Client: What chemical problem does this site on the flagellar protein FliJ from Sphingomonadaceae pose?

Consultant: It is a long, mostly helical surface where leucines, methionines and alanines lie among arginines and glutamines. A binder has to cover the greasy parts while leaving the polar groups with partners or access to water.

Client: Here is the target: MKKILKSRQRILGMRETQLRIATGESAAARGSETNLEQRRDQLKALSVHMHKAGNDCREGRSLHAQLELVERLQRAGDQMETAIGQARQHTARMERQRIAAYQKREMADRLVGRAKTSVEAETDRKLSEQPRALPRRAMERSA

And here is the starting minibinder, 81 residues long: MKKEKEIKKIKAQIAIIKLAIKTLESEIKAVKQNKKISKNSNSSSKKTLKKIIKDLKELKDDFEEFYEEKKERLKELEKEE

Modelled complex:
Amino acid sequence: MKKILKSRQRILGMRETQLRIATGESAAARGSETNLEQRRDQLKALSVHMHKAGNDCREGRSLHAQLELVERLQRAGDQMETAIGQARQHTARMERQRIAAYQKREMADRLVGRAKTSVEAETDRKLSEQPRALPRRAMERSA
Amino acid sequence: MKKEKEIKKIKAQIAIIKLAIKTLESEIKAVKQNKKISKNSNSSSKKTLKKIIKDLKELKDDFEEFYEEKKERLKELEKEE
Repeated sequence: MKKILKSRQRILGMRETQLRIATGESAAARGSETNLEQRRDQLKALSVHMHKAGNDCREGRSLHAQLELVERLQRAGDQMETAIGQARQHTARMERQRIAAYQKREMADRLVGRAKTSVEAETDRKLSEQPRALPRRAMERSA
Repeated sequence: MKKEKEIKKIKAQIAIIKLAIKTLESEIKAVKQNKKISKNSNSSSKKTLKKIIKDLKELKDDFEEFYEEKKERLKELEKEE
């Protein structure tokens, strides 16, 4: 009985650690997703800004080079949409793992509670079944 | 007179190019961090993020070349007077 309780307490401790890790992984995935969205917005704003500055430039060779770089900034912004889509899928996976870890921790906690109740019930039964126990009056007189 | 206008324009261009380089550095770091966080993802997703990082680094290198060209042009204009 006490060996079963200690085993279940070890499992609960493992599940608590796993939940803590999964919670951190889910938060990191969300943070990275948001950061990519902010960077995509910054990249697109930069391409607009450079396009406007290029329109003020009348040097043919310099204007051509700047417009090529603006086009490549725009394409990089479009590539970021793909990275954001993958980040969203990863965030969803990590959140599902966190929920699963939470459910496993809840189950382990219930099993610890059942084991504690069983140990208490067995201890009470063994104390009432002790052979040759001194009467309580005799022990109180000794005191 | 015309030279002072050209110097002002090149200085403004240099500032924008420096901002672009810093922005691209931040983008590369963000994609690298996302790739690290997603390392248990499938190989297709990892390949896509690797390509994006490579393309961003190449673009940053081209902006750094453009930056050096504009700095040389500015130095030439300031020497003419």

Consultant: The structures and the direction of each shift in binding are computed, with no measurement to confirm them. Each mutant is compared with the working design, the best so far, and a change carries forward only when I say so.

Client: Binder Glu27, in helix 1, rests against target Arg39, Leu43 and Met80. Does E27R raise, lower or preserve binding?

Consultant: It lowers predicted binding sharply. No reliable bound arrangement emerges for this mutant, so there are no contacts to explain the loss.

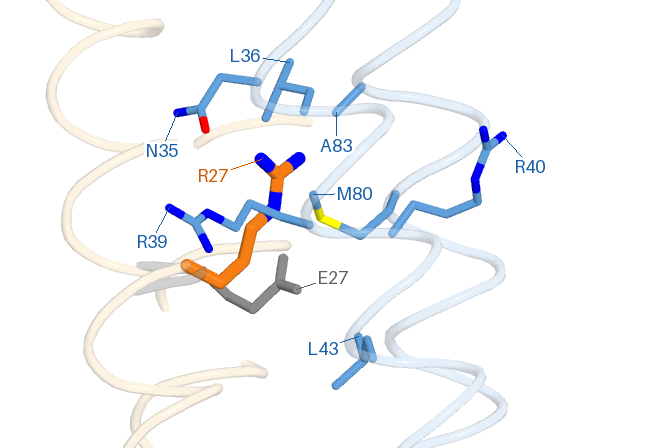
E27R overlaid on the earlier pose, with the old side chain gray, the new one orange and target residues, including Arg39, Leu43 and Met80, blue. Dashes in these pictures mark polar contacts in a single prediction; the discussion ignores those that don't recur across predictions.

Client: Binder Asn34, also in helix 1, hydrogen-bonds to target Ser32 and touches Leu36. Is N34L enhancing, neutral or detrimental for affinity?

Consultant: Enhancing, by prediction, and it enters the working design. Leucine gives up the hydrogen bond but meets target Leu36, Ala83 and Ala87, while binder Ala30 also gains contact with Leu36. Covering this nonpolar patch probably outweighs the lost bond.

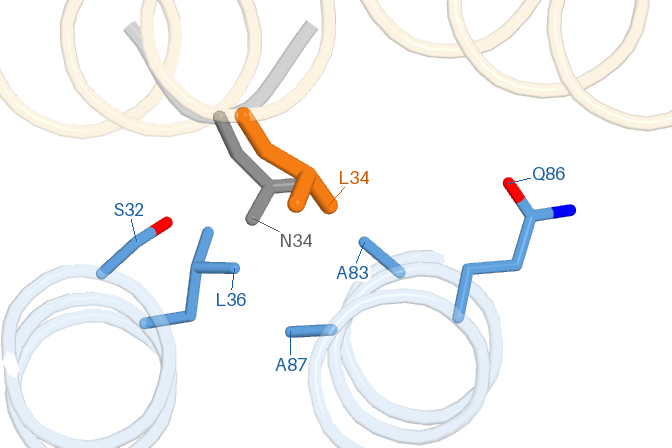
N34L beside target Ser32, Leu36, Ala83 and Ala87.

Client: In helix 2, binder Ser45 grazes target Gln86. After S45N, does the binder hold on more or less avidly?

Consultant: Apparently neither; modelled binding looks unchanged. Asparagine lies more fully against Gln86, but that extra contact seems to add little.

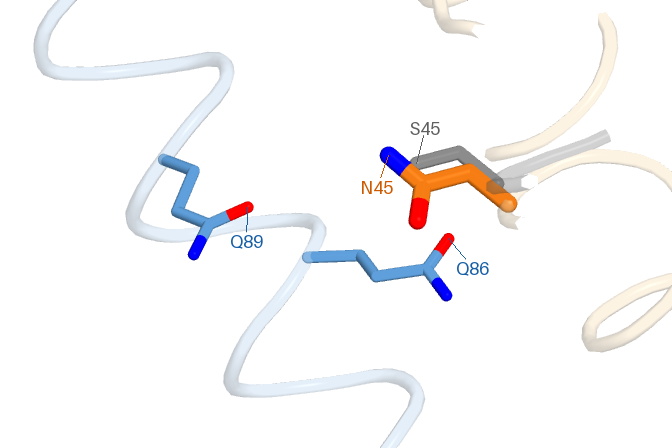
S45N with target Gln86 and Gln89.

Client: Binder Lys9, in helix 1, touches target Asp56 and hydrogen-bonds to its backbone, near Arg58. Is K9R an upgrade?

Consultant: No, more of a predicted sidegrade. Arginine loses the Asp56 contacts and stays near the like-charged Arg58, suggesting that those contacts contribute little.

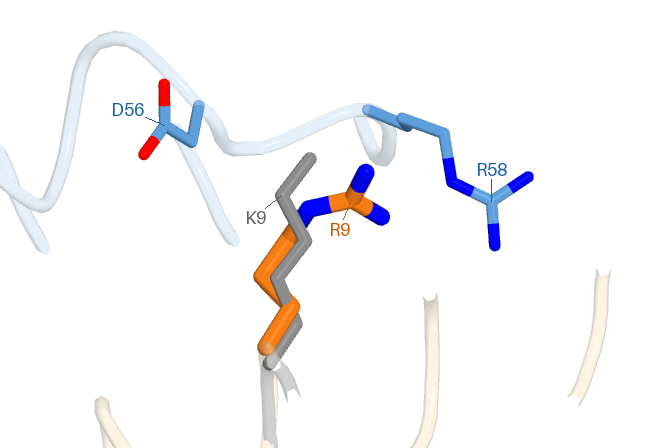
K9R near target Asp56 and Arg58.

Client: Early in helix 1, binder Glu6 sits near another negative charge, target Glu59. How does E6P stack up against the working design?

Consultant: Roughly level in computed binding. Proline makes no lasting target contact. It usually disrupts helices, but may be tolerated this close to the chain's start.

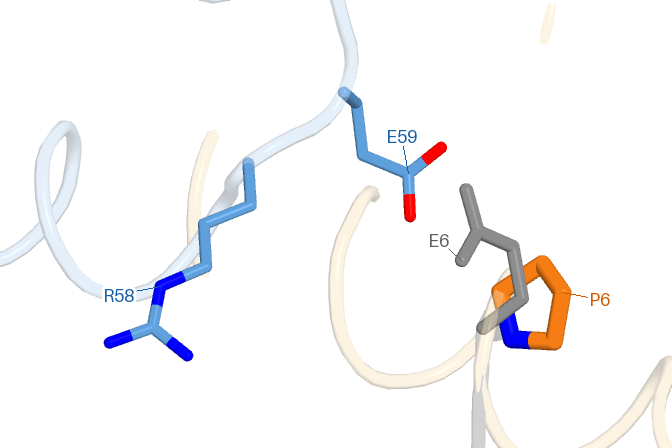
E6P near target Arg58 and Glu59.

Client: Binder Leu34 covers target Leu36, Ala83 and Ala87. What does L34V do to binding?

Consultant: It is predicted to lower it. Valine keeps Leu36 and Ala87 but misses Ala83, and binder Ser38 loses touch with target His90. Shorter reach is a plausible cause, as is valine's weaker preference for helices.

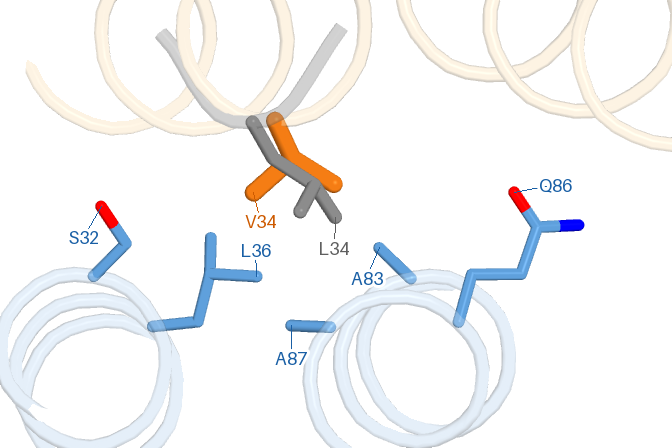
L34V facing target Leu36, Ala83 and Ala87.

Client: Back at binder Glu6, near target Glu59, how would you classify E6D?

Consultant: Neutral for expected affinity. Aspartate, like proline, finds no stable partner, so this position appears peripheral.

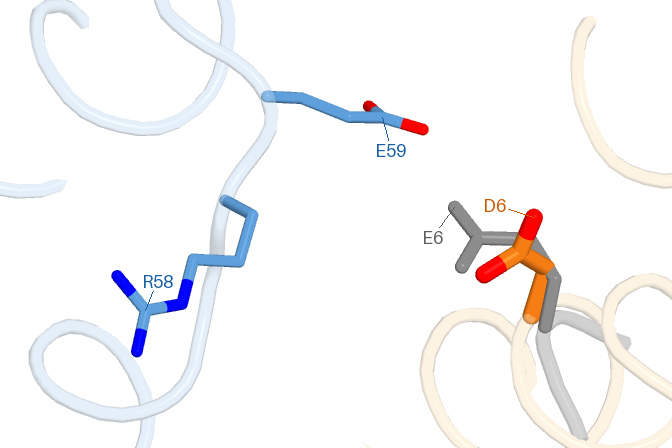
E6D alongside target Arg58 and Glu59.

Client: Binder Glu27 still lies against target Arg39, Leu43 and Met80. With Leu34 now in the binder, does E27R make binding more or less avid?

Consultant: More avid, the prediction suggests, and the change joins the working design. Arginine touches the same three residues despite sharing Arg39's charge. Binder Thr23 and Leu24 gain target Leu43, while some contacts lapse, including binder Leu34's with target Leu36. Closer packing around Leu43 may explain the gain. The same change fares badly with binder Asn34, so its effect depends on that background.

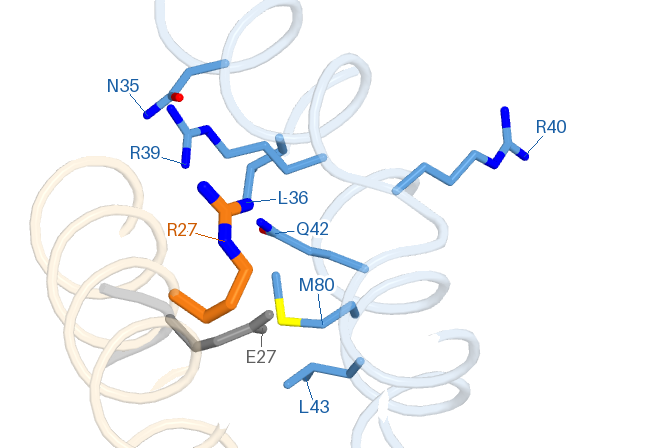
E27R among target Arg39, Gln42, Leu43 and Met80.

Client: Ser41, in the binder's loop, only brushes target His90 and Arg93. Is S41E an upgrade?

Consultant: No, a large predicted downgrade, even though glutamate hydrogen-bonds to His90 and forms a salt bridge with Arg93. Contacts shift along helix 1, with binder Leu24 losing target Leu43, but they do not clearly explain so large a drop.

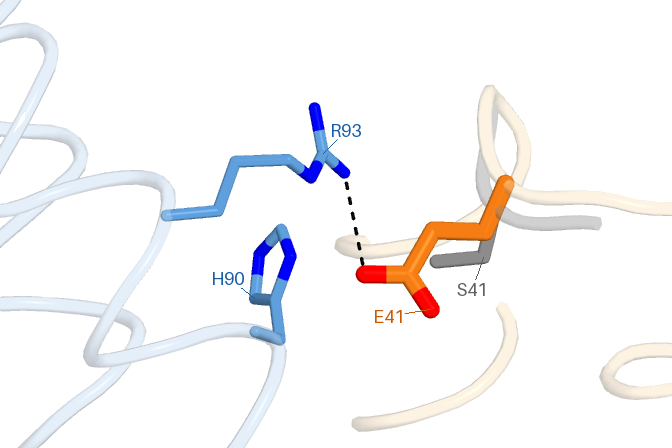
S41E with target His90 and Arg93.

Client: Binder Arg27 lies along target Arg39, Leu43 and Met80. How does the R27K mutant compare?

Consultant: About level in predicted binding. Lysine keeps Leu43 and Met80 and hydrogen-bonds to the target backbone at Gln38 and Arg39. Either long, positive side chain seems to serve in this background.

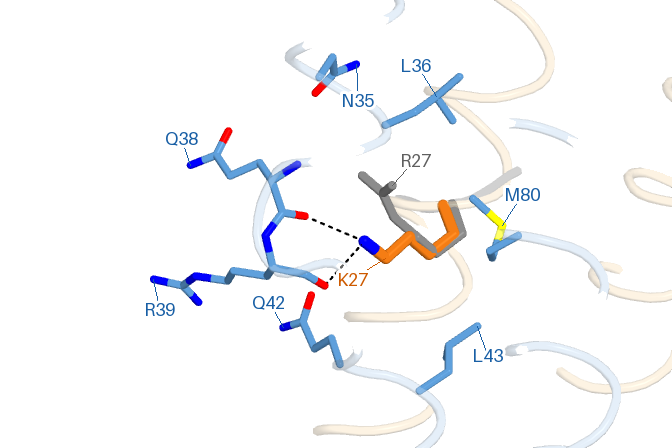
R27K beside target Gln38, Arg39, Leu43 and Met80.

Client: Binder Ala30, in helix 1, touches target Leu36. Does A30N raise, lower or preserve binding?

Consultant: It lowers computed binding greatly, and the binder cannot be placed with confidence. My inference is that a larger, polar group fits poorly against that leucine.

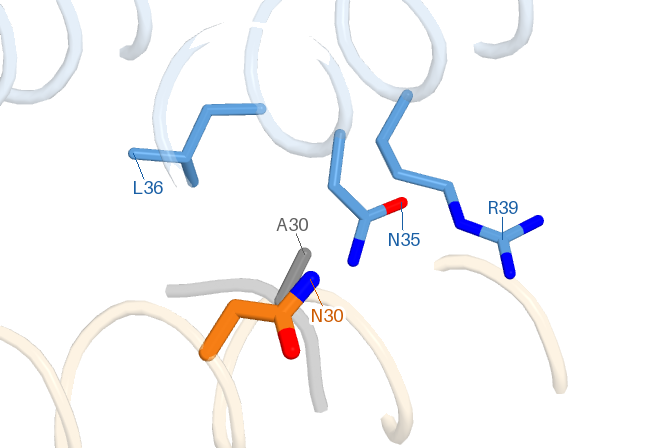
A30N near target Asn35, Leu36 and Arg39.

Client: One turn earlier, binder Ser26 just reaches target Arg39. How do you classify S26L?

Consultant: Strongly detrimental to modelled affinity. Leucine settles against Arg39, but binder Leu34, Ile52 and Asp55 lose packing with target Gln86, Ala83 and Gln79, respectively. The added bulk may shift the binder away from that target helix.

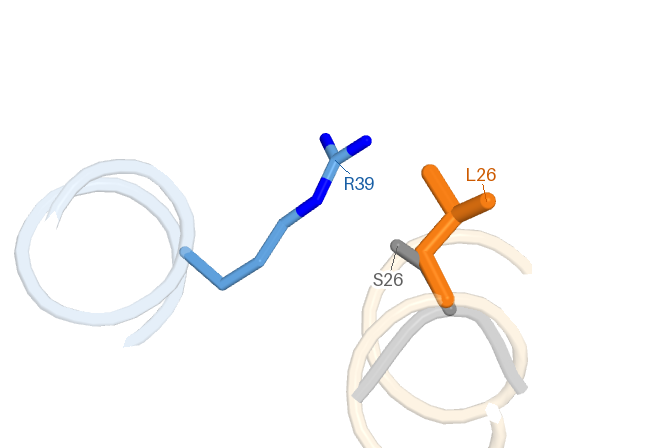
S26L next to target Arg39.

Client: Binder Leu34 currently contacts target Gln86 and Ala87. Is binding more or less avid after L34F?

Consultant: Neither, as far as the prediction shows. Phenylalanine keeps both and adds target Leu36 and His90. However, binder Arg27 loses packing with target Arg39 and Leu43, and binder Ile37 loses its backbone hydrogen bond to His90. Gains and losses may cancel.

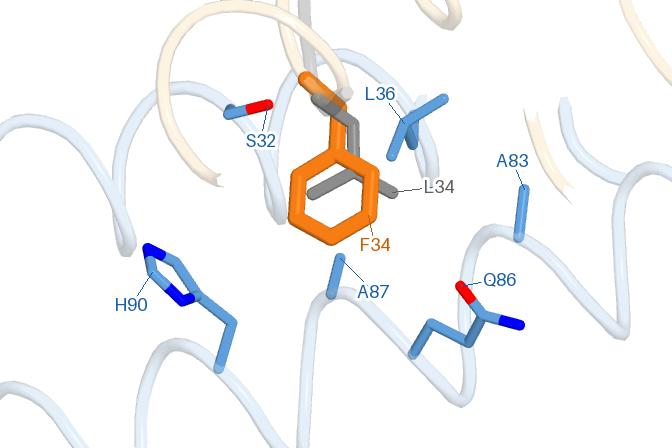
L34F among target Leu36, Gln86, Ala87 and His90.

Client: Binder Val31, in helix 1, sits against target Met80. Would V31W be an upgrade?

Consultant: No, a steep downgrade in expected binding, with no dependable model of the complex. Tryptophan is probably too large for the space valine occupies.

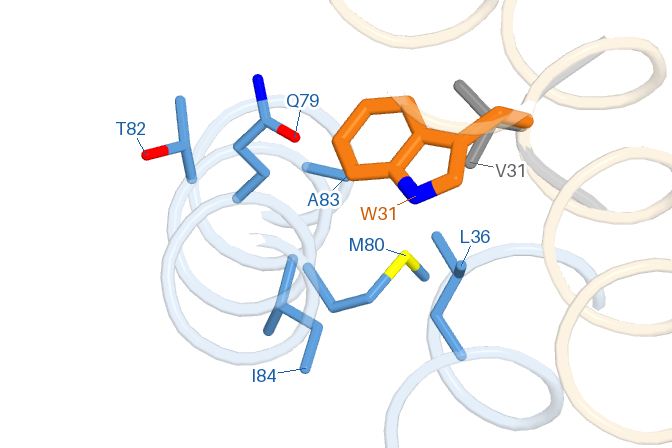
V31W overlaid on the earlier pose, near target Leu36, Met80 and Ala83.

Client: At the end of helix 1, binder Ser38 touches target His90. How does S38E stack up?

Consultant: Roughly level, by prediction. Glutamate keeps His90 and adds a salt bridge to target Arg93, while binder Arg73 loses its bridge to target Glu59. Ion pairs at an interface edge often gain little over contact with water, which may apply here.

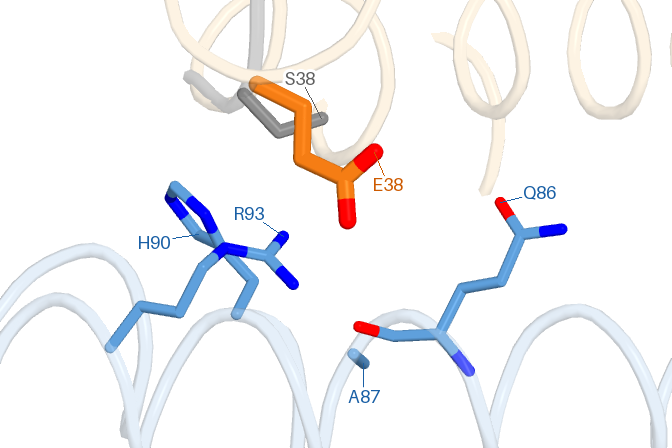
S38E with target His90 and Arg93.

Client: Returning to binder Ser41 and its faint contact with target His90 and Arg93, what does S41K do to binding?

Consultant: It lowers predicted binding substantially. Lysine finds no steady partner, and distant contacts slip, including binder Thr23's with target Gln42. Since both charges fare badly, the loop may need a small residue to hold its shape.

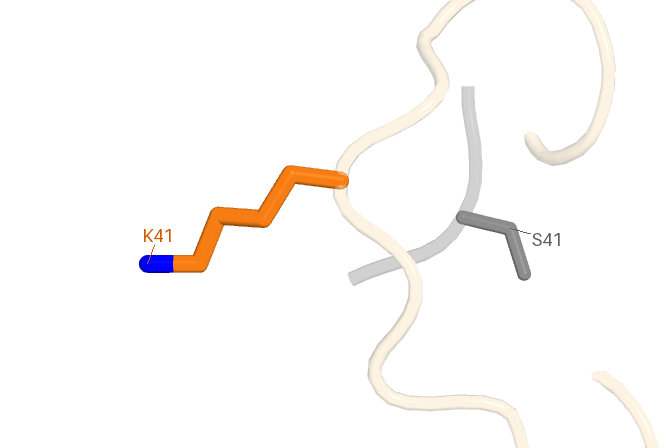
S41K with the old binder overlaid on the new pose and no target residue near enough to draw.

Client: Which design comes out best overall?

Consultant: The one carrying N34L and E27R. It is predicted to bind far better than the starting design, with a confidently modelled interface. Its sequence is: MKKEKEIKKIKAQIAIIKLAIKTLESRIKAVKQLKKISKNSNSSSKKTLKKIIKDLKELKDDFEEFYEEKKERLKELEKEE

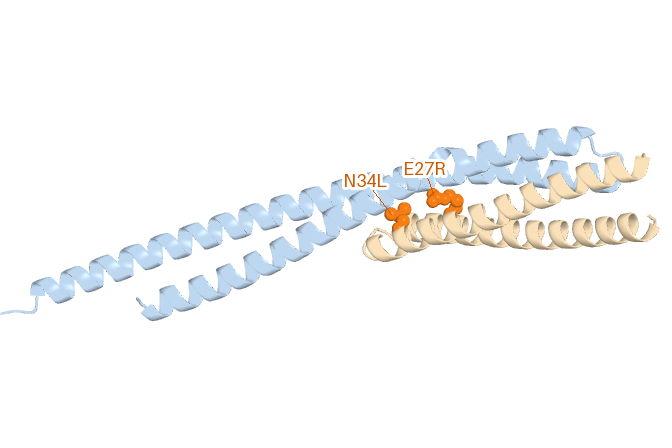
The whole final complex, with the target pale blue, the binder pale orange and the N34L and E27R side chains as orange spheres.

Client: So what does this target want from a binder?

Consultant: The predictions favor a nonpolar strip running along both binder helices. Position 34 does best with a sizeable hydrophobic residue near target Ala87: leucine beats asparagine and valine, and phenylalanine matches it. With that leucine present, position 27 favors arginine or lysine, whose long chains lie across target Leu43 and Met80.

Binder Ile16, Leu19, Leu59, Phe63 and Phe66 cover target Leu46, Met50, Leu69 and Leu73, while binder Asp55 and Asp62 pair with target Gln79 and Arg72. No mutant probes these positions, so their importance is inferred from the structure alone.

The predictions also favor keeping binder Ser26, Ala30, Val31 and Ser41 compact, and are indifferent to the changes tried at 6, 9, 38 and 45. They argue against bulk at 26 and 31, a larger polar group at 30, either charge at 41, and counting on a new salt bridge to strengthen binding by itself.